Side-chain swaps in an antibody Fv directed at a lysozyme

Target, a lysozyme from Streptosporangiaceae (possibly one domain of it): MIQGIDVSDWQGAIDWSAQAETDMEFAFARATEGDGVVDARFTENWAAMGRSGLVRGAYHVARPDGDPLTQARHFLDTVRLAPGDLAAVEFKRGDALPADRVAAFGRRWCAEVARRCGLRPLVWTHAHFAAEGHCEGLETYPLWITAPGHPMGRPAVPPPWHSWTIHQYAGSPIDLDFFAGTLAELLALGAPDKRAK

Starting Fv: VH: QVQLVQSGAEVKKPGSSVKVSCKASGYKPIINYYHWVRQAPGQGLEWIGYIIPVIGITEYNQNFKDKATITADESTNTAYMELSSLRSEDTAFYFCARGRFGLDYWGQGTTVTVSS VL: DIQLTQSPSSLSASVGDRVTMSCKSSQSVYDSYEKINLLAWYQQKPGKAPKLLIYWGSKLESGVPSRFSGSGSGTDFTLTISSLQPEDIATYYCHQDYDGVTFGGGTKLEIK

Modelled complex:
């Protein structure tokens, strides 16, 4: 059983050494949103997560009414991924665009991060948003499904996915996440060690 | 609490090798940097290298690339450092330490004495 | 390779004195992504392992007395003891992990 948390500046100050003493094994922090926003606590969270020994991840909040490559660049200008670090996109906003345009945004953002970092970013979304066609072509990226109304490890899996990777199963007092695999599989989702070969 | 317990003192002849162990206990997090640091008598601290066992990454001080080999056994939470082709100038205290962005836990140290 | 130069190499002071010591790096240890200085300070007493005092240039490690403080950025760093206590007799090392890992040569602090 591999569990984690996810946070943004909304949670305020986090005692990361205390979190590392719990059963939690990974954590995500909000890094960026759109083409210019940096989470007010990202650098504090990111550095402290790195010191804590948790598997750390950073996520971008997608704004599909903007340019996907500009947003991917903004994310990667803000976040430097060390080996084993994870990346994700929070993908729940349509910005009043047709679903196929939102899906095209997601594909371009994910492909650019994958190209630059050598990993496949996780796509965080909820079943309703995905079922409306916003996530077409994203099934090749691991699904981080938010489904707090479902038992841990038993979320409904929306199209286009056939399986889930992380289940956000609770949101109070903090977002709680469950990873469906082994520790080795979790680390394999992370940035590769380019120096090793 | 995190504790790092090192293997006991070693007395070695020139040209031989030595392997020092560092067993961690009270450890919960899975990303852990185990460092090795030496201190010759009356001298300062000198970094040898580190290992991140769960990822399998090592990094070495250039001066020790041909001298030291750092390994780990995740099943026993134990890091190892092997020194080869020992010379009298390898006589030192050898510490293991843990941490990223600062070494917050240290072993008690292991004396390695290389006598001719 | 980043070199750390500590000064002075030794220093004598009286109990109650404000004590400062310097660590200068051959290049910046500021991480623009993490927004931190990758510079730490350690206290080592004879026959003992080093003890972490300060990390990120200025952050006090848990359990370390508040008379210790770190300052500086980039290439120039200072460790300060605001009121020297007898138990502060030690050698002090700075340490960087921005590019590889390096320790400074140390500052030996003695009571006058």
């Amino acid at each position: 059983m591999i569990q984690g948390i996810d946070v943004s500046d909304w949670q305020g100050a986090i005692d990361w050494s205390a979190q590392a003493e719990t059963d939690m094994e990974f954590a995500f922090a909000r890094a960026t949103e759109g083409d210019g926003v940096v989470d007010a606590r990202f650098t504090e969270n990111w550095a402290a997560m790195g010191r804590s020994g948790l598997v750390r991840g950073a996520y971008h909040v997608a704004r599909p009414d903007g340019d996907p490559l500009t947003q991917a660049r903004h994310f990667l200008d803000t976040v430097r991924l060390a080996p084993g670090d994870l990346a994700a996109v929070e993908f729940k906003r349509g910005d009043a665009l047709p679903a196929d345009r939102v899906a095209a945004f997601g594909r371009r953002w994910c492909a650019e991060v994958a190209r630059r970092c050598g990993l496949r970013p996780l796509v965080w979304t909820h079943a309703h948003f995905a079922a409306e066609g916003h996530c077409e072509g994203l099934e090749t990226y691991p699904l981080w499904i938010t489904a707090p109304g479902h038992p841990m490890g038993r979320p409904a899996v929306p199209p286009p996915w056939h399986s889930w990777t992380i289940h956000q199963y609770a949101g109070s007092p903090i977002d709680l996440d469950f990873f469906a695999g082994t520790l080795a599989e979790l680390l394999a989702l992370g940035a590769p060690d380019k120096r090793a070969k | 609490q995190v504790q790092l317990v090192q293997s006991g003192a070693e007395v070695k002849k020139p040209g031989s090798s030595v392997k020092v162990s560092c067993k961690a206990s009270g450890y919960k997090p899975i990303i852990n940097y185990y460092h090795w640091v030496r201190q010759a008598p009356g001298q300062g601290l000198e970094w040898i290298g580190y290992i991140i066992p769960v990822i399998g990454i090592t990094e070495y001080n250039q001066n020790f690339k041909d001298k030291a080999t750092i390994t780990a056994d995740e099943s026993t939470n134990t890091a190892y450092m092997e020194l080869s082709s020992l010379r009298s100038e390898d006589t030192a205290f050898y510490f293991c330490a843990r941490g990223r962005f600062g070494l917050d836990y240290w072993g008690q140290g292991t004396t390695v004495t290389v006598s001719s | 390779d980043i070199q750390l130069t500590q000064s002075p190499s030794s220093l004598s002071a009286s109990v109650g004195d404000r004590v400062t010591m310097s660590c200068k790096s051959s290049q910046s240890v500021y991480d623009s992504y993490e927004k931190i200085n990758l510079l730490a300070w350690y206290q080592q007493k004879p026959g003992k392992a080093p003890k972490l005092l300060i990390y990120w240039g200025s952050k006090l490690e848990s359990g370390v007395p508040s008379r210790f403080s770190g300052s500086g950025s980039g290439t120039d760093f200072t460790l300060t003891i605001s009121s020297l206590q007898p138990e502060d007799i030690a050698t002090y090392y700075c340490h960087q992990d921005y590019d590889g890992v390096t320790f400074g040569g140390g500052t030996k602090l003695e009571i006058k």

The site took in a helical stretch of the target from T43 to R51, the loop and strand from G53 to R56, the region from D77 to P83, and L183, L187, D193 and R195. Binder residues carry HC (heavy chain) or LC (light chain), numbered sequentially along each chain, and unprefixed residues are the target's. All structures and binding effects here were computed, not measured. Each mutant was compared with the parent, meaning the best design up to that point.

The first swap was HC F101I, in CDR-H3, where the phenylalanine lay against G50 and R51 and made a backbone hydrogen bond to R51. The calculation strongly disfavored it. The mutant could not be placed reliably on the target. A flat ring probably covered the glycine and arginine better than a branched aliphatic group could.

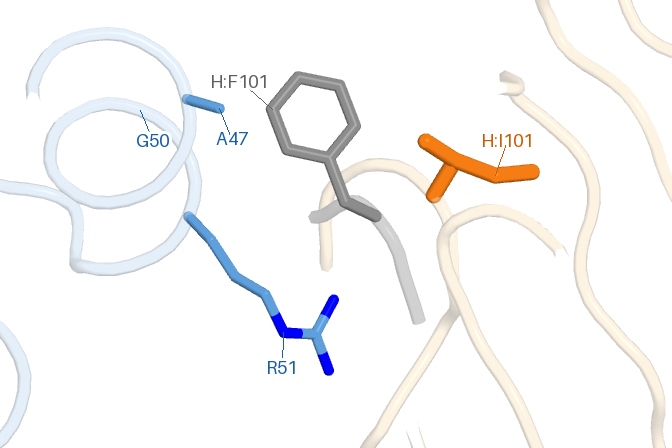
HC F101I near A47, G50 and R51, with the old side chain in gray, the new one in orange and the target in blue. Each close-up shows one of several predicted models, with close polar atoms joined by dashes; some don't hold up in repeat predictions, and the text doesn't count them.

HC I31G removed a CDR-H1 side chain that touched G53 and V55, at a residue whose backbone hydrogen-bonded to that of G53. This mutant was heavily disfavored, and no dependable complex emerged. Glycine can make the same backbone bond, so the likelier causes were lost nonpolar packing and a floppier loop.

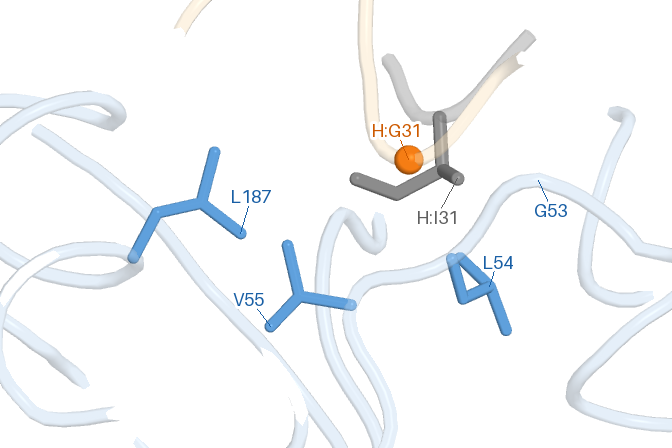
HC I31G beside G53, L54, V55 and L187.

In HC R100W, tryptophan replaced a CDR-H3 arginine that rested on G50, close to the like charge of R56. The calculation went strongly against the swap and left the binding geometry uncertain. Any relief of repulsion seemed outweighed, perhaps because a rigid indole could not fit where a flexible chain had.

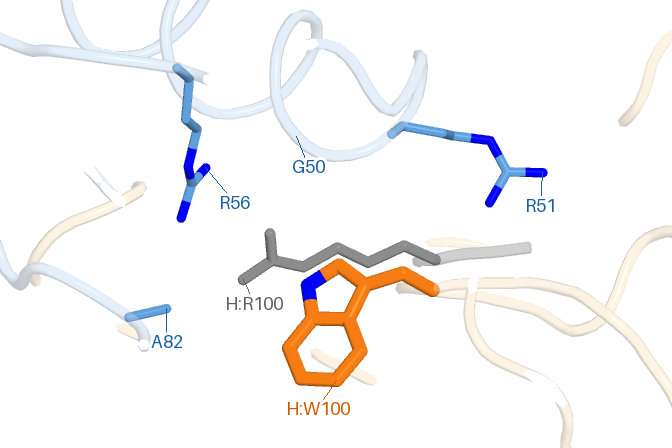
HC R100W with G50, R51, R56 and A82.

Another mutant combined HC R100Q, LC E34F and LC W56V. Besides the arginine on G50, it changed a glutamate that hydrogen-bonded to W46 and paired with R56, and a tryptophan that covered A47, A48 and R51. It was disfavored by a wide margin and had no trustworthy orientation. Shrinking the tryptophan plausibly uncovered the helix, but no single swap could be blamed.

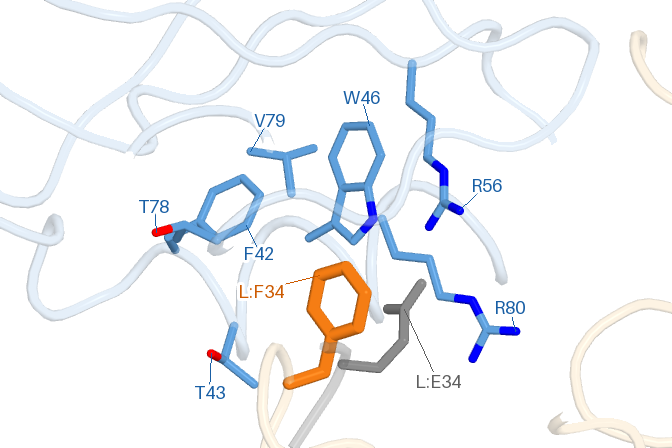
LC E34F among target residues including T43, W46, R56 and R80.

HC R100F came paired with LC Y33V, altering the contact at G50 and a CDR-L1 ring that lay along D77, V79 and R80. The pair was strongly disfavored, with no convincing fit to the target. Valine may have been too short to span that loop, although losing the arginine could have been enough.

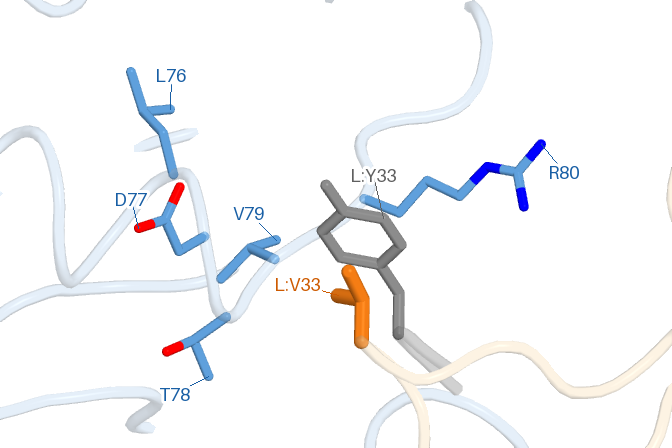
LC Y33V beside the target stretch from L76 to R80.

HC P29D put a carboxylate in place of a CDR-H1 proline that touched G53. The calculation heavily disfavored this change. The aspartate still met G53, and HC I55 gained contact with P83, but HC I31 no longer packed against G53. The proline had probably shaped the loop for its neighbors, and aspartate brought a charge with no evident partner.

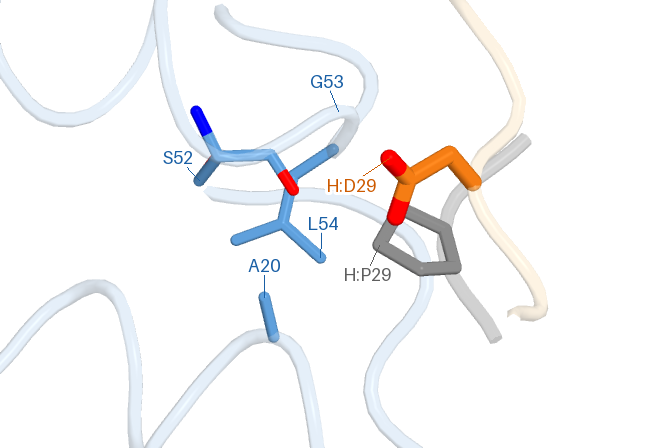
HC P29D with A20, S52, G53 and L54.

HC I31H, HC I57H and HC R100D were made together. The first isoleucine had contacted G53 and V55, the second P83 and D193, and the arginine G50. This mutant was strongly disfavored, and its position on the target was unresolved. More polar rings may have suited the isoleucine sites poorly, but their effect could not be separated from the charge reversal.

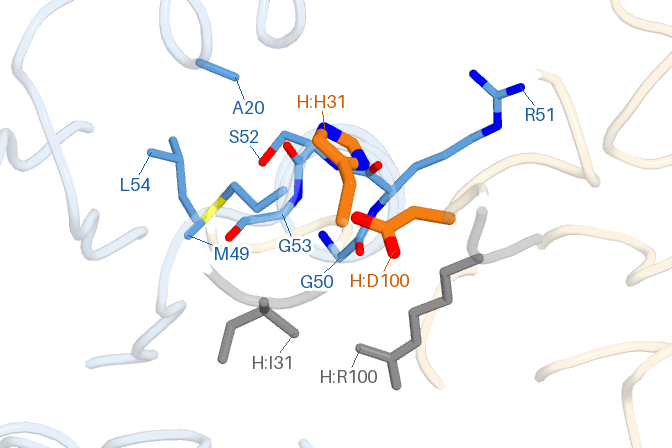
HC I31H and HC R100D, laid onto the parent's pose, near A20 and the stretch from M49 to L54.

Next came HC I30R with HC R100K. The isoleucine touched V55 and L183 and shared a backbone hydrogen bond with G53, while the arginine sat on G50. The calculation disfavored the pair. HC R30 gave up the old contacts, hydrogen-bonding to the backbone of A20, T22 and M24 and lying against A20, G53 and L54. HC K100 made a backbone bond to R51, but neither it nor HC F101 packed on G50. The new polar bonds apparently did not repay the lost packing.

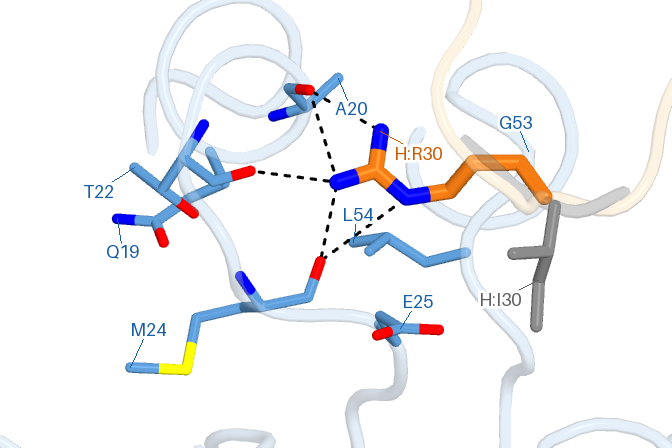
HC I30R near A20, T22, M24, G53 and L54.

HC I30P changed that same isoleucine, with its G53 bond and its contacts to V55 and L183. The calculation favored the swap, and this mutant became the parent. Proline lost the backbone bond but kept L183 and met E25 and L54. HC Y27 now touched A20 and hydrogen-bonded to its backbone, and HC I31 reached L187, although HC F101 left G50 and LC Y33 left D77. A second consecutive proline may have stiffened CDR-H1 in a shape that fitted the site.

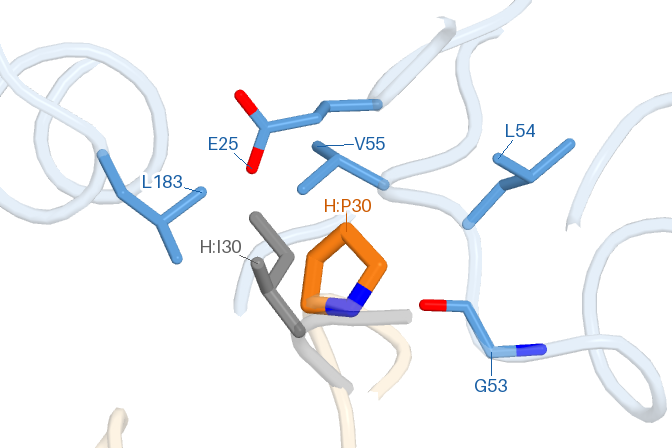
HC I30P with E25, G53, L54, V55 and L183.

The following mutant carried HC Y27F, HC Y50V and LC K35R. HC Y27 had its bond to A20 and contacts with A20 and E21, HC Y50 grazed R195, and the lysine touched T43. The combination was heavily disfavored. LC R35 stayed on T43, but neither new HC residue held a lasting contact. HC I31 also lost L187, LC Y33 lost V79, and LC D31 lost a salt bridge to R80. Such scattered losses suggested a shifted Fv, without identifying the swap responsible.

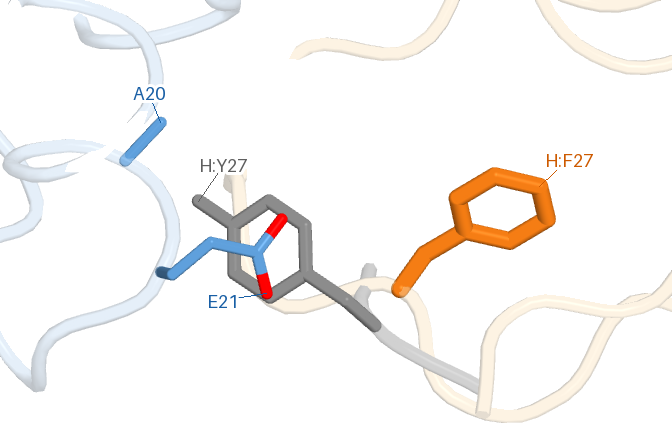
HC Y27F beside A20 and E21.

HC F101Y and LC Y33F added a hydroxyl to the ring on R51 and removed one from the ring on V79 and R80. Favored by the calculation, this mutant took over as the parent. HC Y101 spread across A47, G50 and R51, and LC F33 lay along D77 through R80. HC R100 also packed on G50, and LC E34 on W46. Both positions stayed aromatic and covered more surface, which probably helped, though neither swap was tested alone.

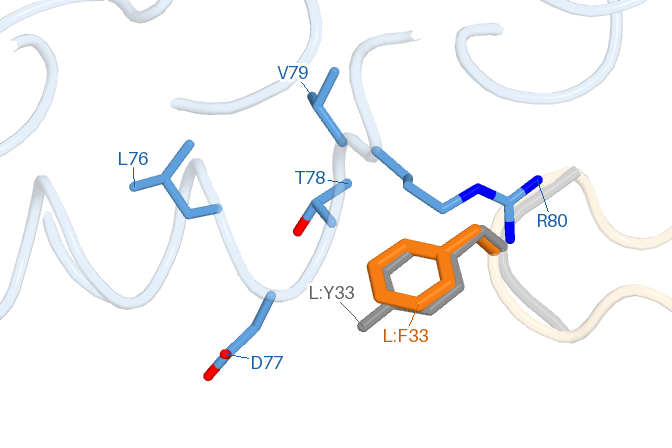
LC Y33F alongside L76, D77, T78, V79 and R80.

LC E34L replaced the glutamate that packed against W46, hydrogen-bonded to it and formed a salt bridge with R56. The calculation was neutral on this swap, so the parent stayed. Leucine gave up those interactions and took over contact with A47 from LC I36, while HC Y101 gained a backbone bond to R51. Burying a carboxylate is costly, which may explain why modest nonpolar packing served about as well.

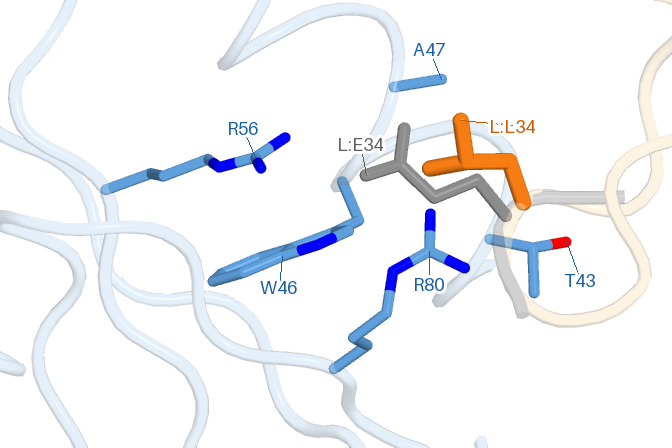
LC E34L with T43, W46, A47, R56 and R80.

LC E34L then returned with HC I55L and LC Y98L. The glutamate still engaged W46 and R56 in the parent, the isoleucine touched P83, and the tyrosine had no persistent target contact. This mutant was favored and became the new parent. HC L55 reached L187 as well as P83, LC L34 again met A47, and LC L98 stayed off the target. Since LC E34L alone had been neutral, better nonpolar packing by HC L55 was a plausible cause, but an indirect or joint effect remained possible.

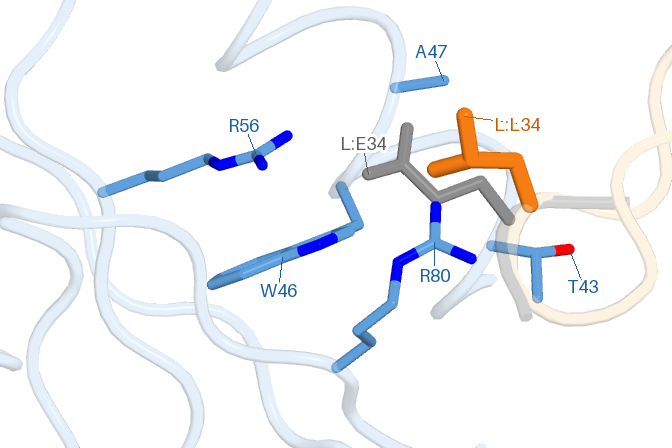
LC E34L shown against T43, W46, A47, R56 and R80.

HC Y101D was combined with LC D31L. The tyrosine covered A47, G50 and R51 and hydrogen-bonded to R51 and R56, while the aspartate paired with R80. The calculation strongly disfavored the mutant. HC D101 only brushed R51, LC L31 made no stable contact, and HC G102 lost its backbone bond to R51. Even beside two target arginines, a short acid seemed a poor substitute for a ring, though the broken R80 salt bridge may have shared the blame.

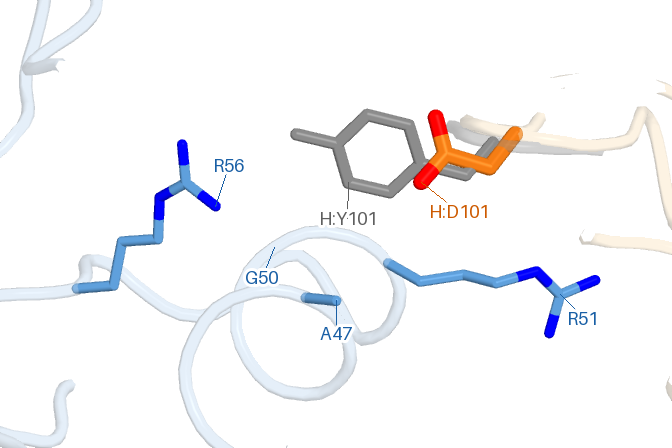
HC Y101D near A47, G50, R51 and R56.

HC Y27A and LC K35L altered the tyrosine bonded to A20 and the lysine on T43. The calculation showed no real preference, and the parent was kept. Alanine lost contact with the target, while leucine still touched T43. Unless the swaps offset each other, the A20 bond and the lysine's charge were both dispensable. By inference, the earlier HC Y27F mutant had suffered more from HC Y50V or LC K35R.

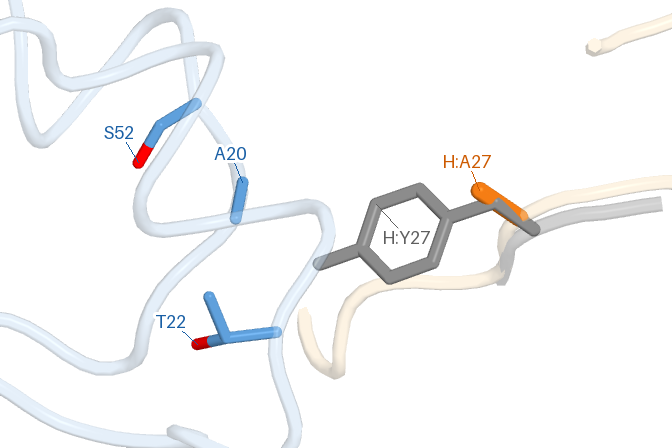
HC Y27A with A20, T22 and S52.

HC R100D, on its own, reversed the charge of the arginine that lay on G50 near R56 and made a backbone bond to R51. It was strongly disfavored. The aspartate held no lasting target contact, HC Y101 lost A47, and HC Y27 lost its bond to A20. As with the other replacements here, arginine's particular shape, or its support of CDR-H3, appeared to matter more than the nearby like charge.

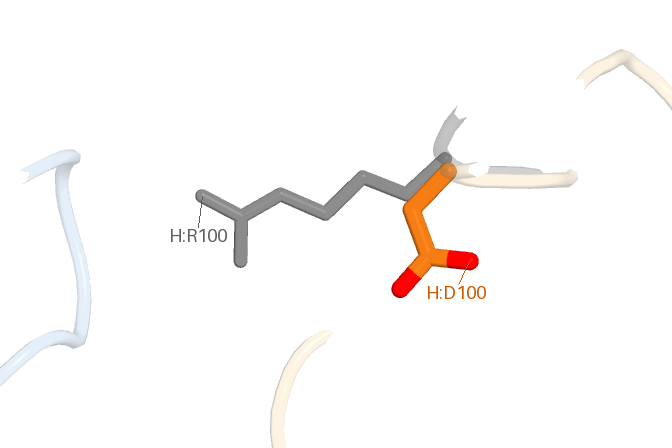
HC R100D, with the parent laid onto the mutant's pose and no target residue close enough to be drawn.

The best design overall carried HC I30P, HC I55L, HC F101Y, LC Y33F, LC E34L and LC Y98L. The calculation favored it strongly over the start, and its interface was predicted with confidence.

Final Fv: VH: QVQLVQSGAEVKKPGSSVKVSCKASGYKPPINYYHWVRQAPGQGLEWIGYIIPVLGITEYNQNFKDKATITADESTNTAYMELSSLRSEDTAFYFCARGRYGLDYWGQGTTVTVSS VL: DIQLTQSPSSLSASVGDRVTMSCKSSQSVYDSFLKINLLAWYQQKPGKAPKLLIYWGSKLESGVPSRFSGSGSGTDFTLTISSLQPEDIATYYCHQDLDGVTFGGGTKLEIK

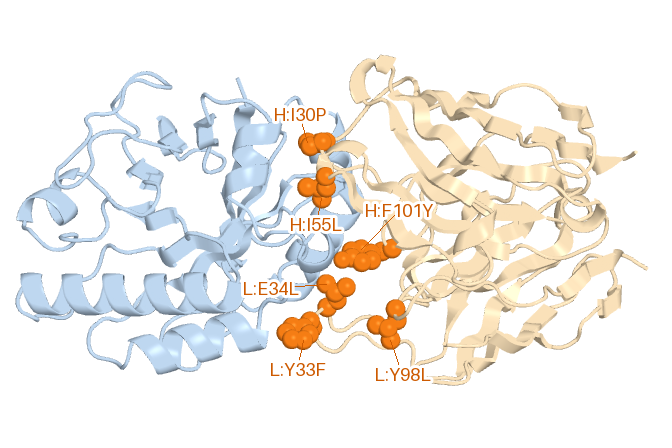
The whole final complex, with the target in pale blue, the binder in pale orange and the side chains that differ from the start as orange spheres.

The predictions favored a binder that enclosed the target helix from A47 to R51, with an aromatic ring at HC 101 and arginine at HC 100. In the final model R51 also lay against LC Y55 and LC W56 and paired with the carboxylates of HC D104 and LC E61, although these contacts were not tested singly.

Across G53, V55, P83, L183 and L187, the predictions favored rigid or aliphatic residues: prolines at HC 29 and HC 30, isoleucine at HC 31 and, less certainly, leucine at HC 55. The loop around V79 and R80 appeared to suit a ring at LC 33, and the final model kept salt bridges from LC D31 to R80 and from HC E59 to R195. LC 34 accepted glutamate or leucine, and HC 27 and LC 35 seemed to tolerate some change.

The swaps to avoid, by these predictions, were those that removed the ring at HC 101, stripped the side chain from HC 31, put a charge in place of HC P29, or replaced HC R100, even with an acid that might seem to complement the target's arginines.